The binder covers a mostly helical surface of a putative conserved secreted protein from Synechococcales. Valine, leucine and phenylalanine side chains give this surface its nonpolar patches, with arginines, asparagines and threonines among them, and nearby loops complete the site.

Target sequence: MTALAVIAGTGSLAVTPLVAQAAVPAAQVRALNLARNTAVTENGGLSVYRPQPCMFQTSSGGGDCLVQNDPSGYTFQFLGGSPGWPEDGSDATTETEIQISPDGRTVDSIIYNGSPR

The starting design is a helical minibinder of 78 residues: DDEIDRYYEYHRRYIEEKFGIKLTPEDKTILRAQVAQDPEAFADENLTAEQHALNLESIGGLDDLPPRIRDAYLRAIQ

The predicted pose of the binder on its target:
């Protein structure tokens, strides 16, 4: 009567396992922190500058701000603005792109830091 | 574990030496919990106060600190 099909083996939702989200590597967390902190220093400190929120997303290792992750290291690319940005609706005033070493401890290159490209 | 203890000591020494704040046992329990939850925020012994505050902000840790310690960090990023 209720052959509600337990559709064994075909439930796409049942076989789309929750992909165990790999823990963000320690080196990537260090890299995120270093890149964010470098940008804050380069742009005059938090009294005048706020980096894009993804640069504070430790649990994702930088979210959309992480644009390269390979054996050469980590590259973050992100916008910045005044202290109330972006919540206050103002425009971004800064764009930053920074490459961090594979161990997350060295700034290998500040590729760009200036007006949004 | 030894890594967690080392990172806790970085966090503790920074607050006691840089801010001159005497920590109570309850304060130390809070600091240990923060380090255990997000150790890499504390992995660098040589962070400036602003860098410490930024790392704490990234893990949501500023609001968990005792007010007098939180206020010291907030002053450091002003």
């Amino acid at each position: 009567m209720t052959a509600l099909a337990v559709i064994a083996g075909t439930g796409s939702l049942a076989v789309t396992p929750l992909v165990a989200q790999a823990a963000v590597p320690a080196a990537q967390v260090r890299a995120l922190n270093l890149a964010r902190n470098t940008a804050v220093t380069e742009n005059g400190g938090l009294s005048v500058y706020r980096p894009q929120p993804c640069m504070f997303q430790t649990s994702s290792g930088g979210g959309d701000c992480l644009v390269q992750n390979d054996p050469s290291g980590y590259t973050f690319q992100f916008l910045g603005g005044s202290p109330g940005w972006p919540e206050d609706g103002s425009d971004a005033t800064t764009e930053t792109e920074i490459q961090i070493s594979p161990d997350g401890r060295t700034v290998d290159s500040i590729i760009y830091n200036g007006s949004p490209r | 574990d030894d890594e967690i203890d080392r990172y806790y000591e970085y966090h503790r020494r920074y607050i006691e030496e840089k801010f001159g704040i005497k920590l109570t046992p309850e304060d130390k329990t809070i600091l240990r919990a923060q380090v255990a939850q997000d150790p890499e925020a504390f992995a660098d012994e040589n962070l400036t106060a602003e860098q410490h505050a930024l790392n704490l902000e990234s893990i949501g840790g500023l609001d968990d600190l005792p007010p007098r310690i939180r206020d010291a960090y907030l002053r450091a990023i002003q």

Binder helix 4 supplies most of the contacts, through E50, Q51, L54, N55, E57 and S58. From helix 3, E40 reaches target A26, V29 and R30, while I77 in helix 5 rests against target L46. All structures here are predictions, and every effect on binding is computed from them rather than measured. Each mutant is built on the running best, initially the starting design, and compared with it.

## Mutant 1: D2A

D2A leaves the predicted stability of the complex about the same. Position 2 lies in binder helix 1, and neither aspartate nor alanine makes lasting contact with the target, so removing the charge costs no direct interaction. The starting design remains the running best.

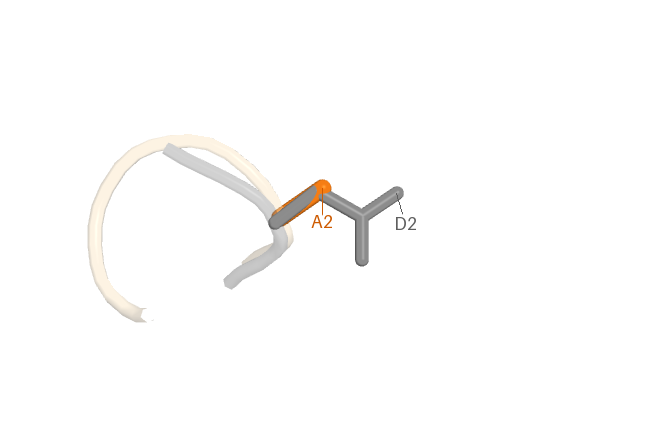
D2A, with no target residue near enough to draw; close-ups show the old side chain in gray, the new one in orange and target residues in blue. The close-ups each come from a single predicted structure, whose polar contacts are dashed; some don't hold up in repeat predictions, and the text doesn't count them.

## Mutant 2: N55L

N55L is disfavored by the calculation. In helix 4, N55 lies against target N33 and hydrogen-bonds to target R36 and N37. With leucine, the binder has no reliable placement. Leucine is similar in size but its side chain cannot form hydrogen bonds, which probably accounts for the loss. N55 stays.

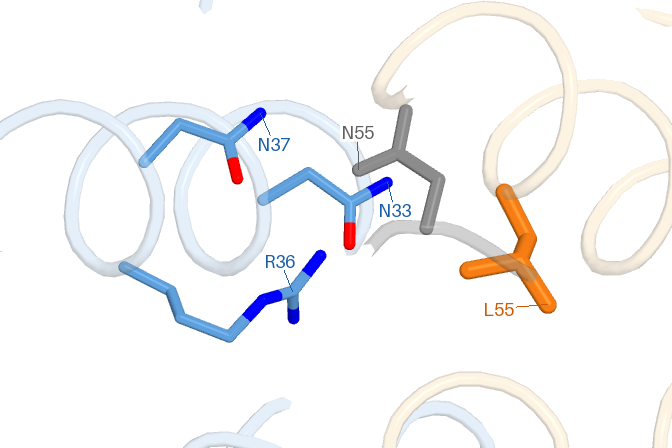
N55L beside target N33, R36 and N37.

## Mutant 3: E40D

The calculation is roughly indifferent to E40D. The helix 3 glutamate contacts target A26, V29 and R30 and forms a salt bridge with that arginine. With the shorter aspartate, the binder docks differently, and D40 pairs with target R50 and touches target F56. Similar outcomes can thus conceal different binding arrangements. The change is not kept.

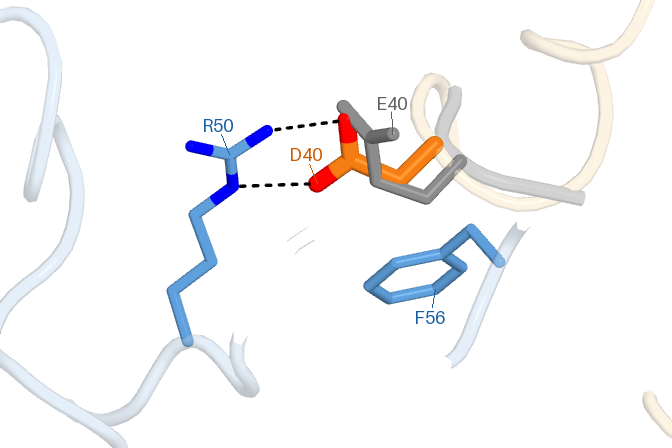
E40D with target R50 and F56, the old binder superimposed on the new pose.

## Mutant 4: S58D

S58D is predicted to destabilize the complex. The small serine in helix 4 fits against target F56 and hydrogen-bonds to target T58, whereas the aspartate mutant cannot be placed with confidence. A larger, charged group may be hard to accommodate beside the aromatic ring, where it would have to shed water. Serine is retained.

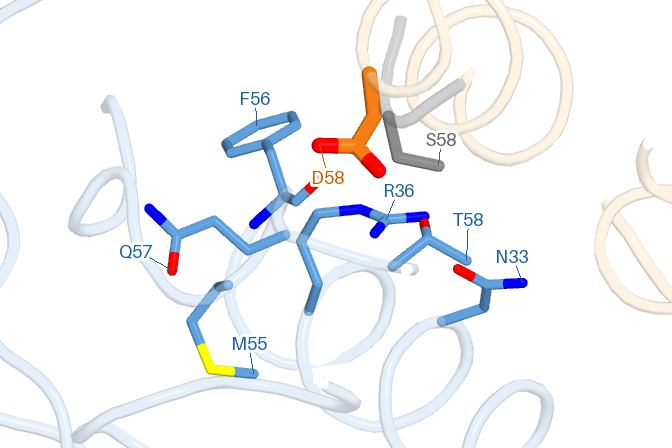
S58D laid onto the earlier pose, among target residues including N33, R36, F56 and T58.

## Mutant 5: Y7D and E50F

Together, Y7D and E50F are strongly disfavored by the calculation. Y7 in helix 1 only grazes target R105, while E50 in helix 4 hydrogen-bonds to the backbone of target L46. The double mutant yields no dependable docking. Phenylalanine cannot make that bond, but the new charge in helix 1 could also matter, and the effects cannot be separated. Both changes are dropped.

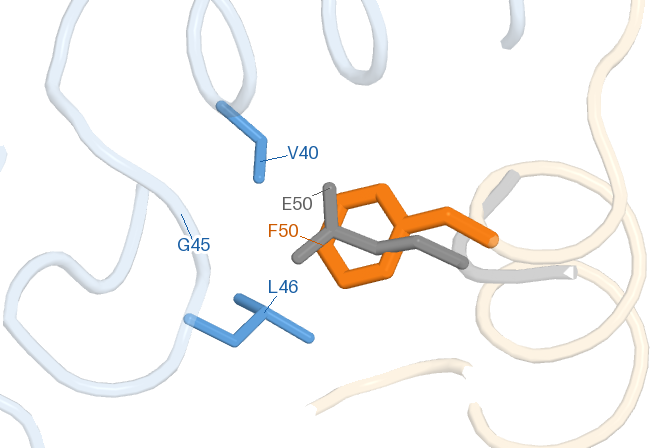
E50F laid onto the earlier pose, near target V40, G45 and L46.

## Mutant 6: L54V and E57D

The pair L54V and E57D is predicted to destabilize the complex greatly. L54 nestles among target N37, V40, L46 and F56, and E57 forms a salt bridge with target R50 while leaning on target F56. With both helix 4 side chains shortened, the binder's position becomes uncertain. Each change preserves chemical character, so reach seems to matter at one or both sites. Neither is kept.

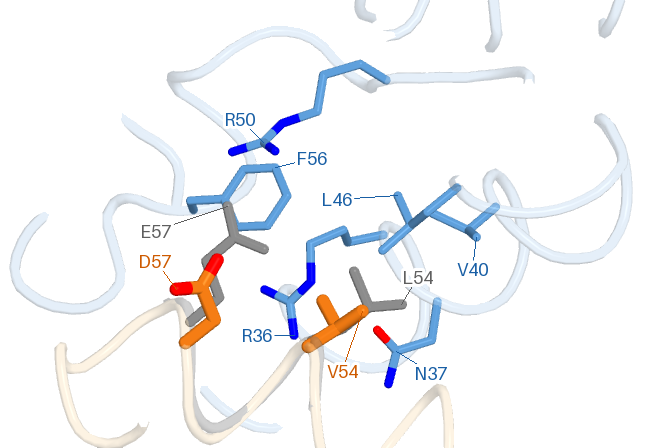
L54V and E57D on the earlier pose, with target R36, N37, V40, L46, R50 and F56.

## Mutant 7: Y14F

Y14F is favored by the calculation. It removes a hydroxyl from helix 1, at a position where neither residue stays in contact with the target. Elsewhere, binder S58 trades its hydrogen bond to target T58 for simple packing. These contacts do not explain the gain. Y14F is carried forward in the new running best.

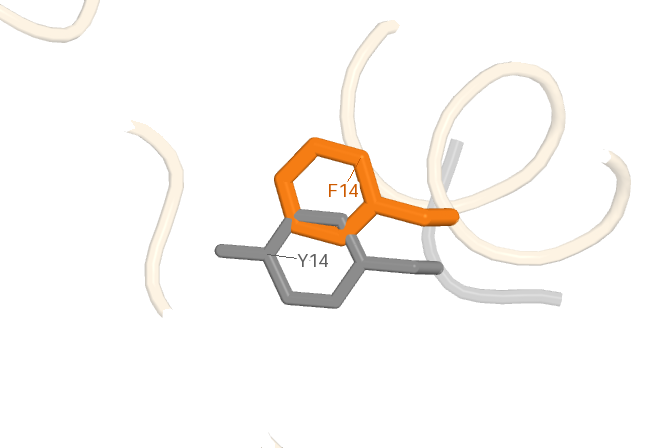
Y14F, with no target residue close enough to be shown.

## Mutant 8: Q51D

For Q51D, the calculation predicts a large destabilization. Q51 in helix 4 lies against target N37, and with aspartate no trustworthy pose emerges. The replacement is both shorter and charged, so it may lose that contact while adding an acid next to binder E50. Glutamine stays.

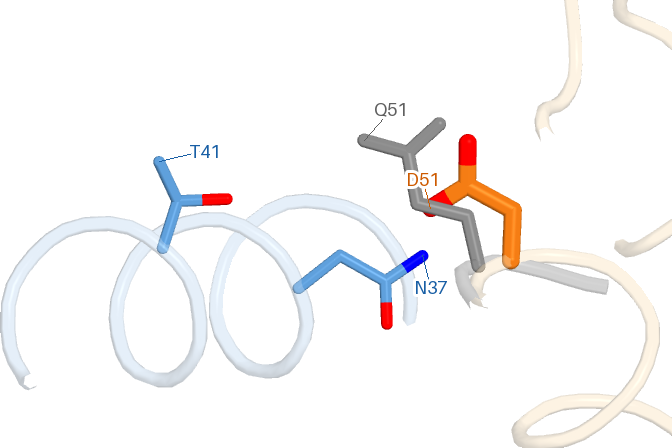
Q51D laid onto the earlier pose, beside target N37 and T41.

## Mutant 9: E40L and S58A

Combining E40L with S58A is heavily disfavored. L40 still touches target A26 and V29, but the glutamate's salt bridge to target R30 and a backbone hydrogen bond to target N33 are gone. In the running best, S58 hydrogen-bonds to the backbone of target F56 and contacts target T58; A58 merely rests on that phenylalanine.

The pose also shifts, separating binder E50 from target L46 and binder L54 from target F56. Losing polar anchors plausibly loosens the wider interface, though neither change can be blamed alone. Both are discarded.

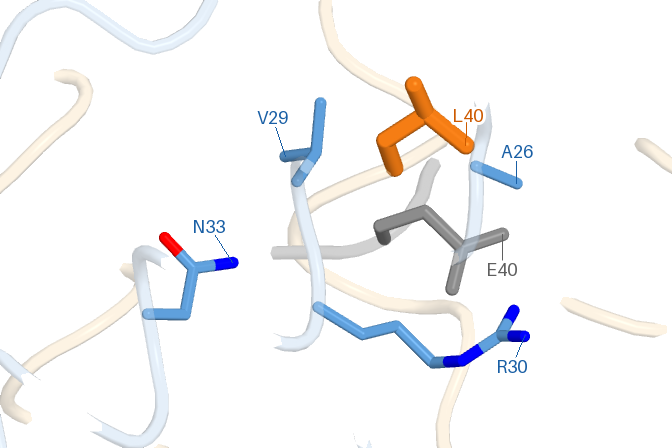
E40L with target A26, V29, R30 and N33.

## Mutant 10: E40D

E40D, now made in the design carrying F14, is disfavored by the calculation. Again the binder docks differently, with position 40 leaving target A26, V29, R30 and N33 for a salt bridge to target R50 and contact with target F56. The shorter acid may suit the original site less well, although the contacts do not clearly show why it was neutral earlier and is costly here. E40 is retained.

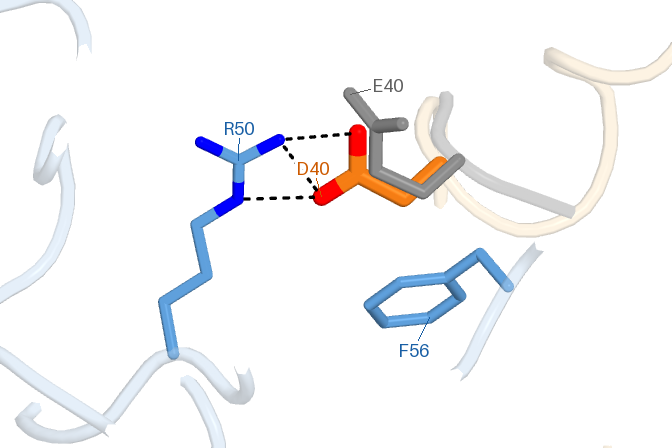
E40D near target R50 and F56, with the old binder laid onto the new pose.

## Mutant 11: E57F

E57F is predicted to destabilize the complex severely. Glutamate here pairs with target R50 and lies against target F56, and the mutant has no well-defined docking. An aromatic ring could in principle stack on either neighbor, but it offers arginine no countercharge, which is the likely problem. The running best is unchanged.

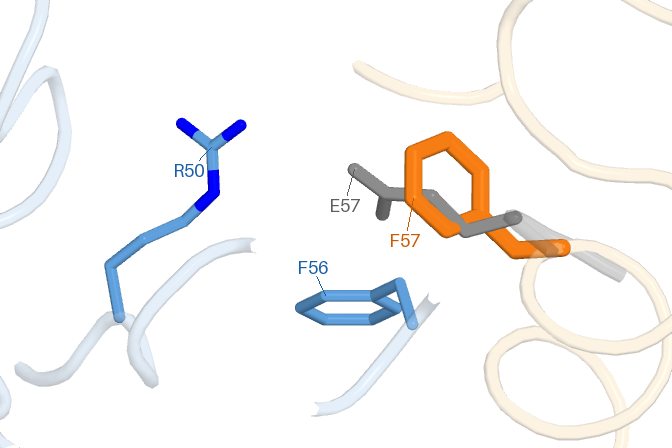
E57F beside target R50 and F56.

## Mutant 12: E50Y

The calculation strongly disfavors E50Y. In the running best, E50 both touches target L46 and hydrogen-bonds to its backbone. With tyrosine, the binder is not reliably placed. A bulky ring probably cannot reproduce that geometry against the loop, a reading consistent with the earlier mutant containing E50F. Glutamate stays.

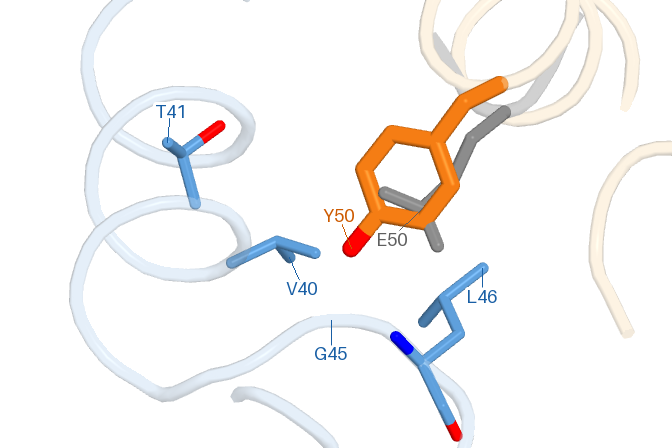
E50Y on the earlier pose, with target V40, T41, G45 and L46.

## Mutant 13: L54E

L54E brings a large predicted loss of stability. Leucine sits against target N37 and the nonpolar side chains of target V40, L46 and F56, while the glutamate mutant finds no convincing pose. Burying a carboxylate among such groups is expensive, and that probably underlies the result. The change is rejected.

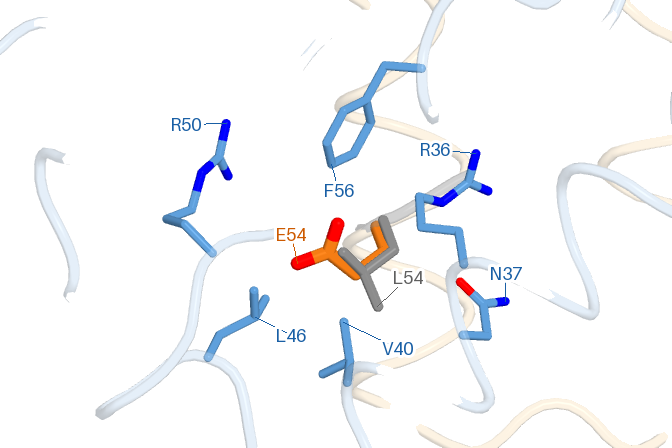
L54E on the earlier pose, among target R36, N37, V40, L46, R50 and F56.

## Mutant 14: D2A and A53L

Together, D2A and A53L are predicted to stabilize the complex. Position 2 still has no lasting target contact. In helix 4, A53 has none either, but the longer L53 brushes target L46. Binder L54 also gains contact with target R36, and binder S58 returns from packing against target T58 to hydrogen-bonding with it.

Because D2A alone was neutral in the starting design, A53L is the likelier contributor, perhaps by extending the nonpolar edge of the interface, though it is not tested alone. Both changes enter the running best.

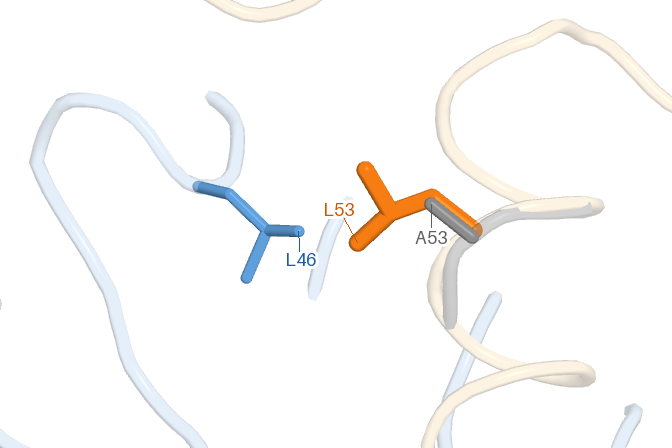
A53L next to target L46.

## Mutant 15: E40S and L54V

E40S with L54V is strongly disfavored by the calculation. The binder adopts another pose, in which the two positions roughly exchange sites. Position 40 leaves target A26, V29 and R30 for target R36 and F56, and position 54 moves from the patch around target V40 and L46 to the vacated site. The smaller side chains apparently fail to hold the original arrangement, but their separate shares are unknown. Neither is kept.

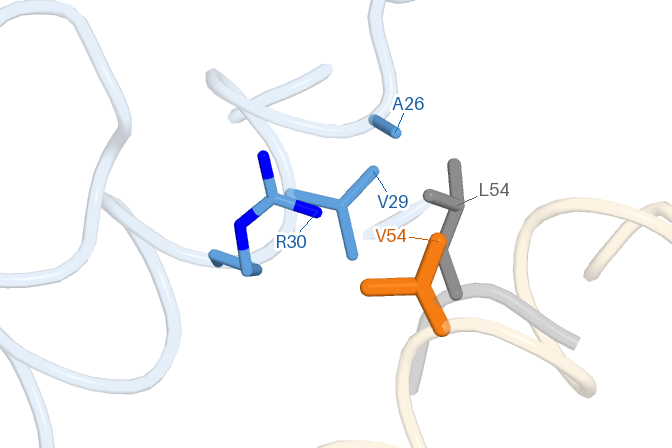
L54V with target A26, V29 and R30, the old binder superimposed on the new pose.

## Mutant 16: E40D and H52L

A large destabilization is predicted for E40D combined with H52L. Beforehand, E40 pairs with target R30, and H52 in helix 4 has no persistent target contact. Afterward, the docking is unresolved. E40D alone was neutral or plainly unfavorable in earlier designs, so H52L may add a cost, but the background has also changed. Both are dropped.

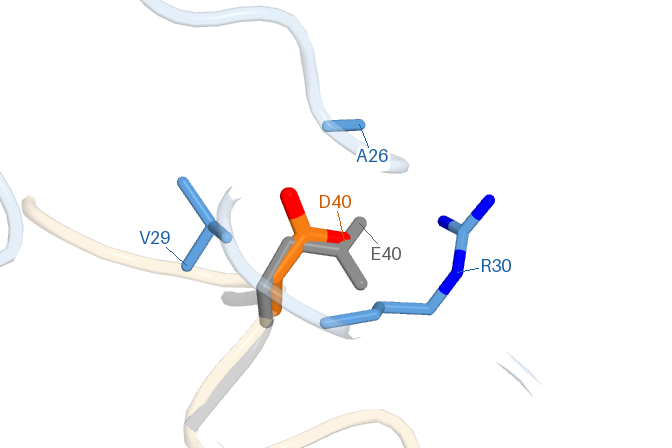
E40D beside target A26, V29 and R30.

## Mutant 17: N55G

N55G is heavily disfavored. Glycine gives up the contact with target N33 and the hydrogen bonds to target R36 and N37, leaving only a faint touch on the arginine. Binder S58 also loses its hydrogen bond to target T58. As with N55L, the missing amide is the probable cause, and glycine may additionally weaken helix 4. Asparagine stays.

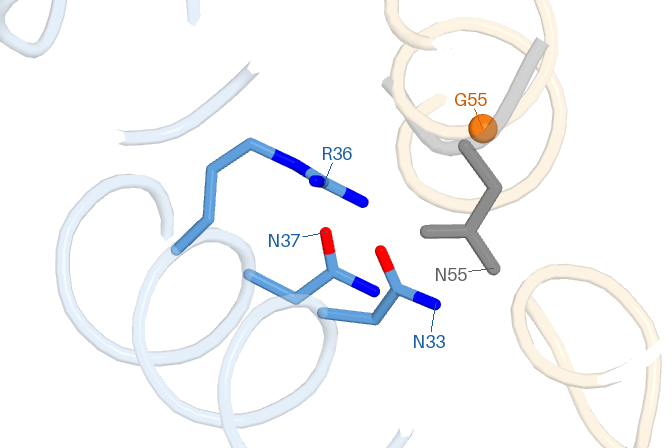
N55G with target N33, R36 and N37.

## Mutant 18: I77V

The calculation favors I77V. Isoleucine in helix 5 rests against target L46, whereas valine, one carbon smaller, makes no consistent target contact. The loss of a contact does not itself explain the improvement. I77V joins the running best.

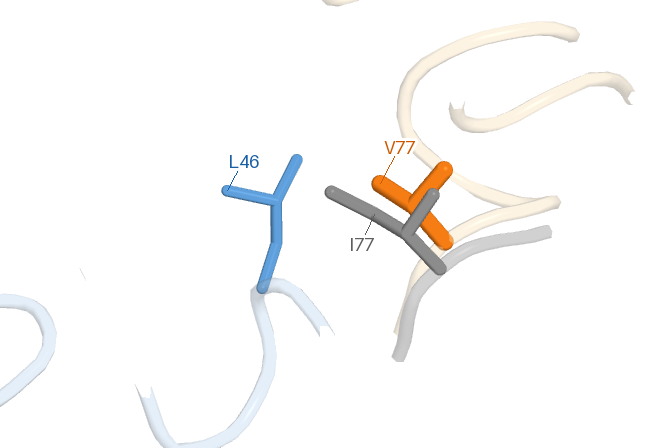
I77V near target L46.

## Mutant 19: E57A

E57A is predicted to destabilize the complex greatly. Alanine still touches target F56, but the salt bridge to target R50 disappears. Since small and large nonpolar replacements both fare badly, the charge pair appears to be the main contribution of E57. The change is not kept.

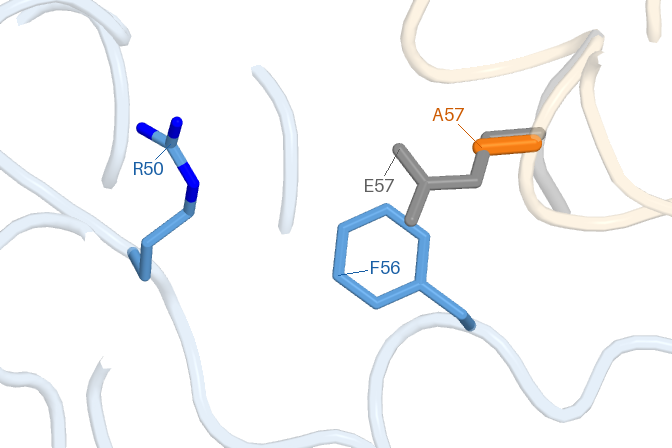
E57A beside target R50 and F56.

## The final design and what the target wants

The best design overall carries D2A, Y14F, A53L and I77V. The calculation favors it over the start by a wide margin, and its interface is predicted with confidence.

Final sequence: DAEIDRYYEYHRRFIEEKFGIKLTPEDKTILRAQVAQDPEAFADENLTAEQHLLNLESIGGLDDLPPRIRDAYLRAVQ

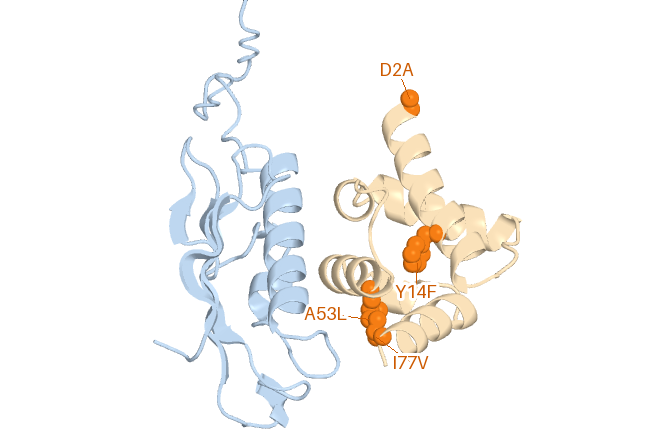
The final complex, with the target in pale blue, the binder in pale orange and side chains that differ from the start as orange spheres.

The predictions favor an interface carried by binder helix 4, with a nonpolar center and closely fitted polar groups around it. At the center, leucine at 54 lies against target R36, N37, V40, L46 and F56. Asparagine at 55 supplies hydrogen bonds to target R36 and N37, and glutamate at 57 pairs with target R50. Glutamate at 50 engages the backbone of target L46, glutamine at 51 meets target N37, and a small serine at 58 fits beside target F56 and T58. From helix 3, glutamate at 40 pairs with target R30 and appears to help set the pose.

Away from these anchors, the predictions favor phenylalanine at binder position 14, valine at 77, and leucine at 53 together with alanine at 2. They argue against aromatic rings at 50 or 57, acids at 51, 54 or 58, and loss of the amide at 55 or the charge at 57. Shortening the side chains at 40, 54 and 57 also tends to be disfavored, although much of that evidence comes from paired changes.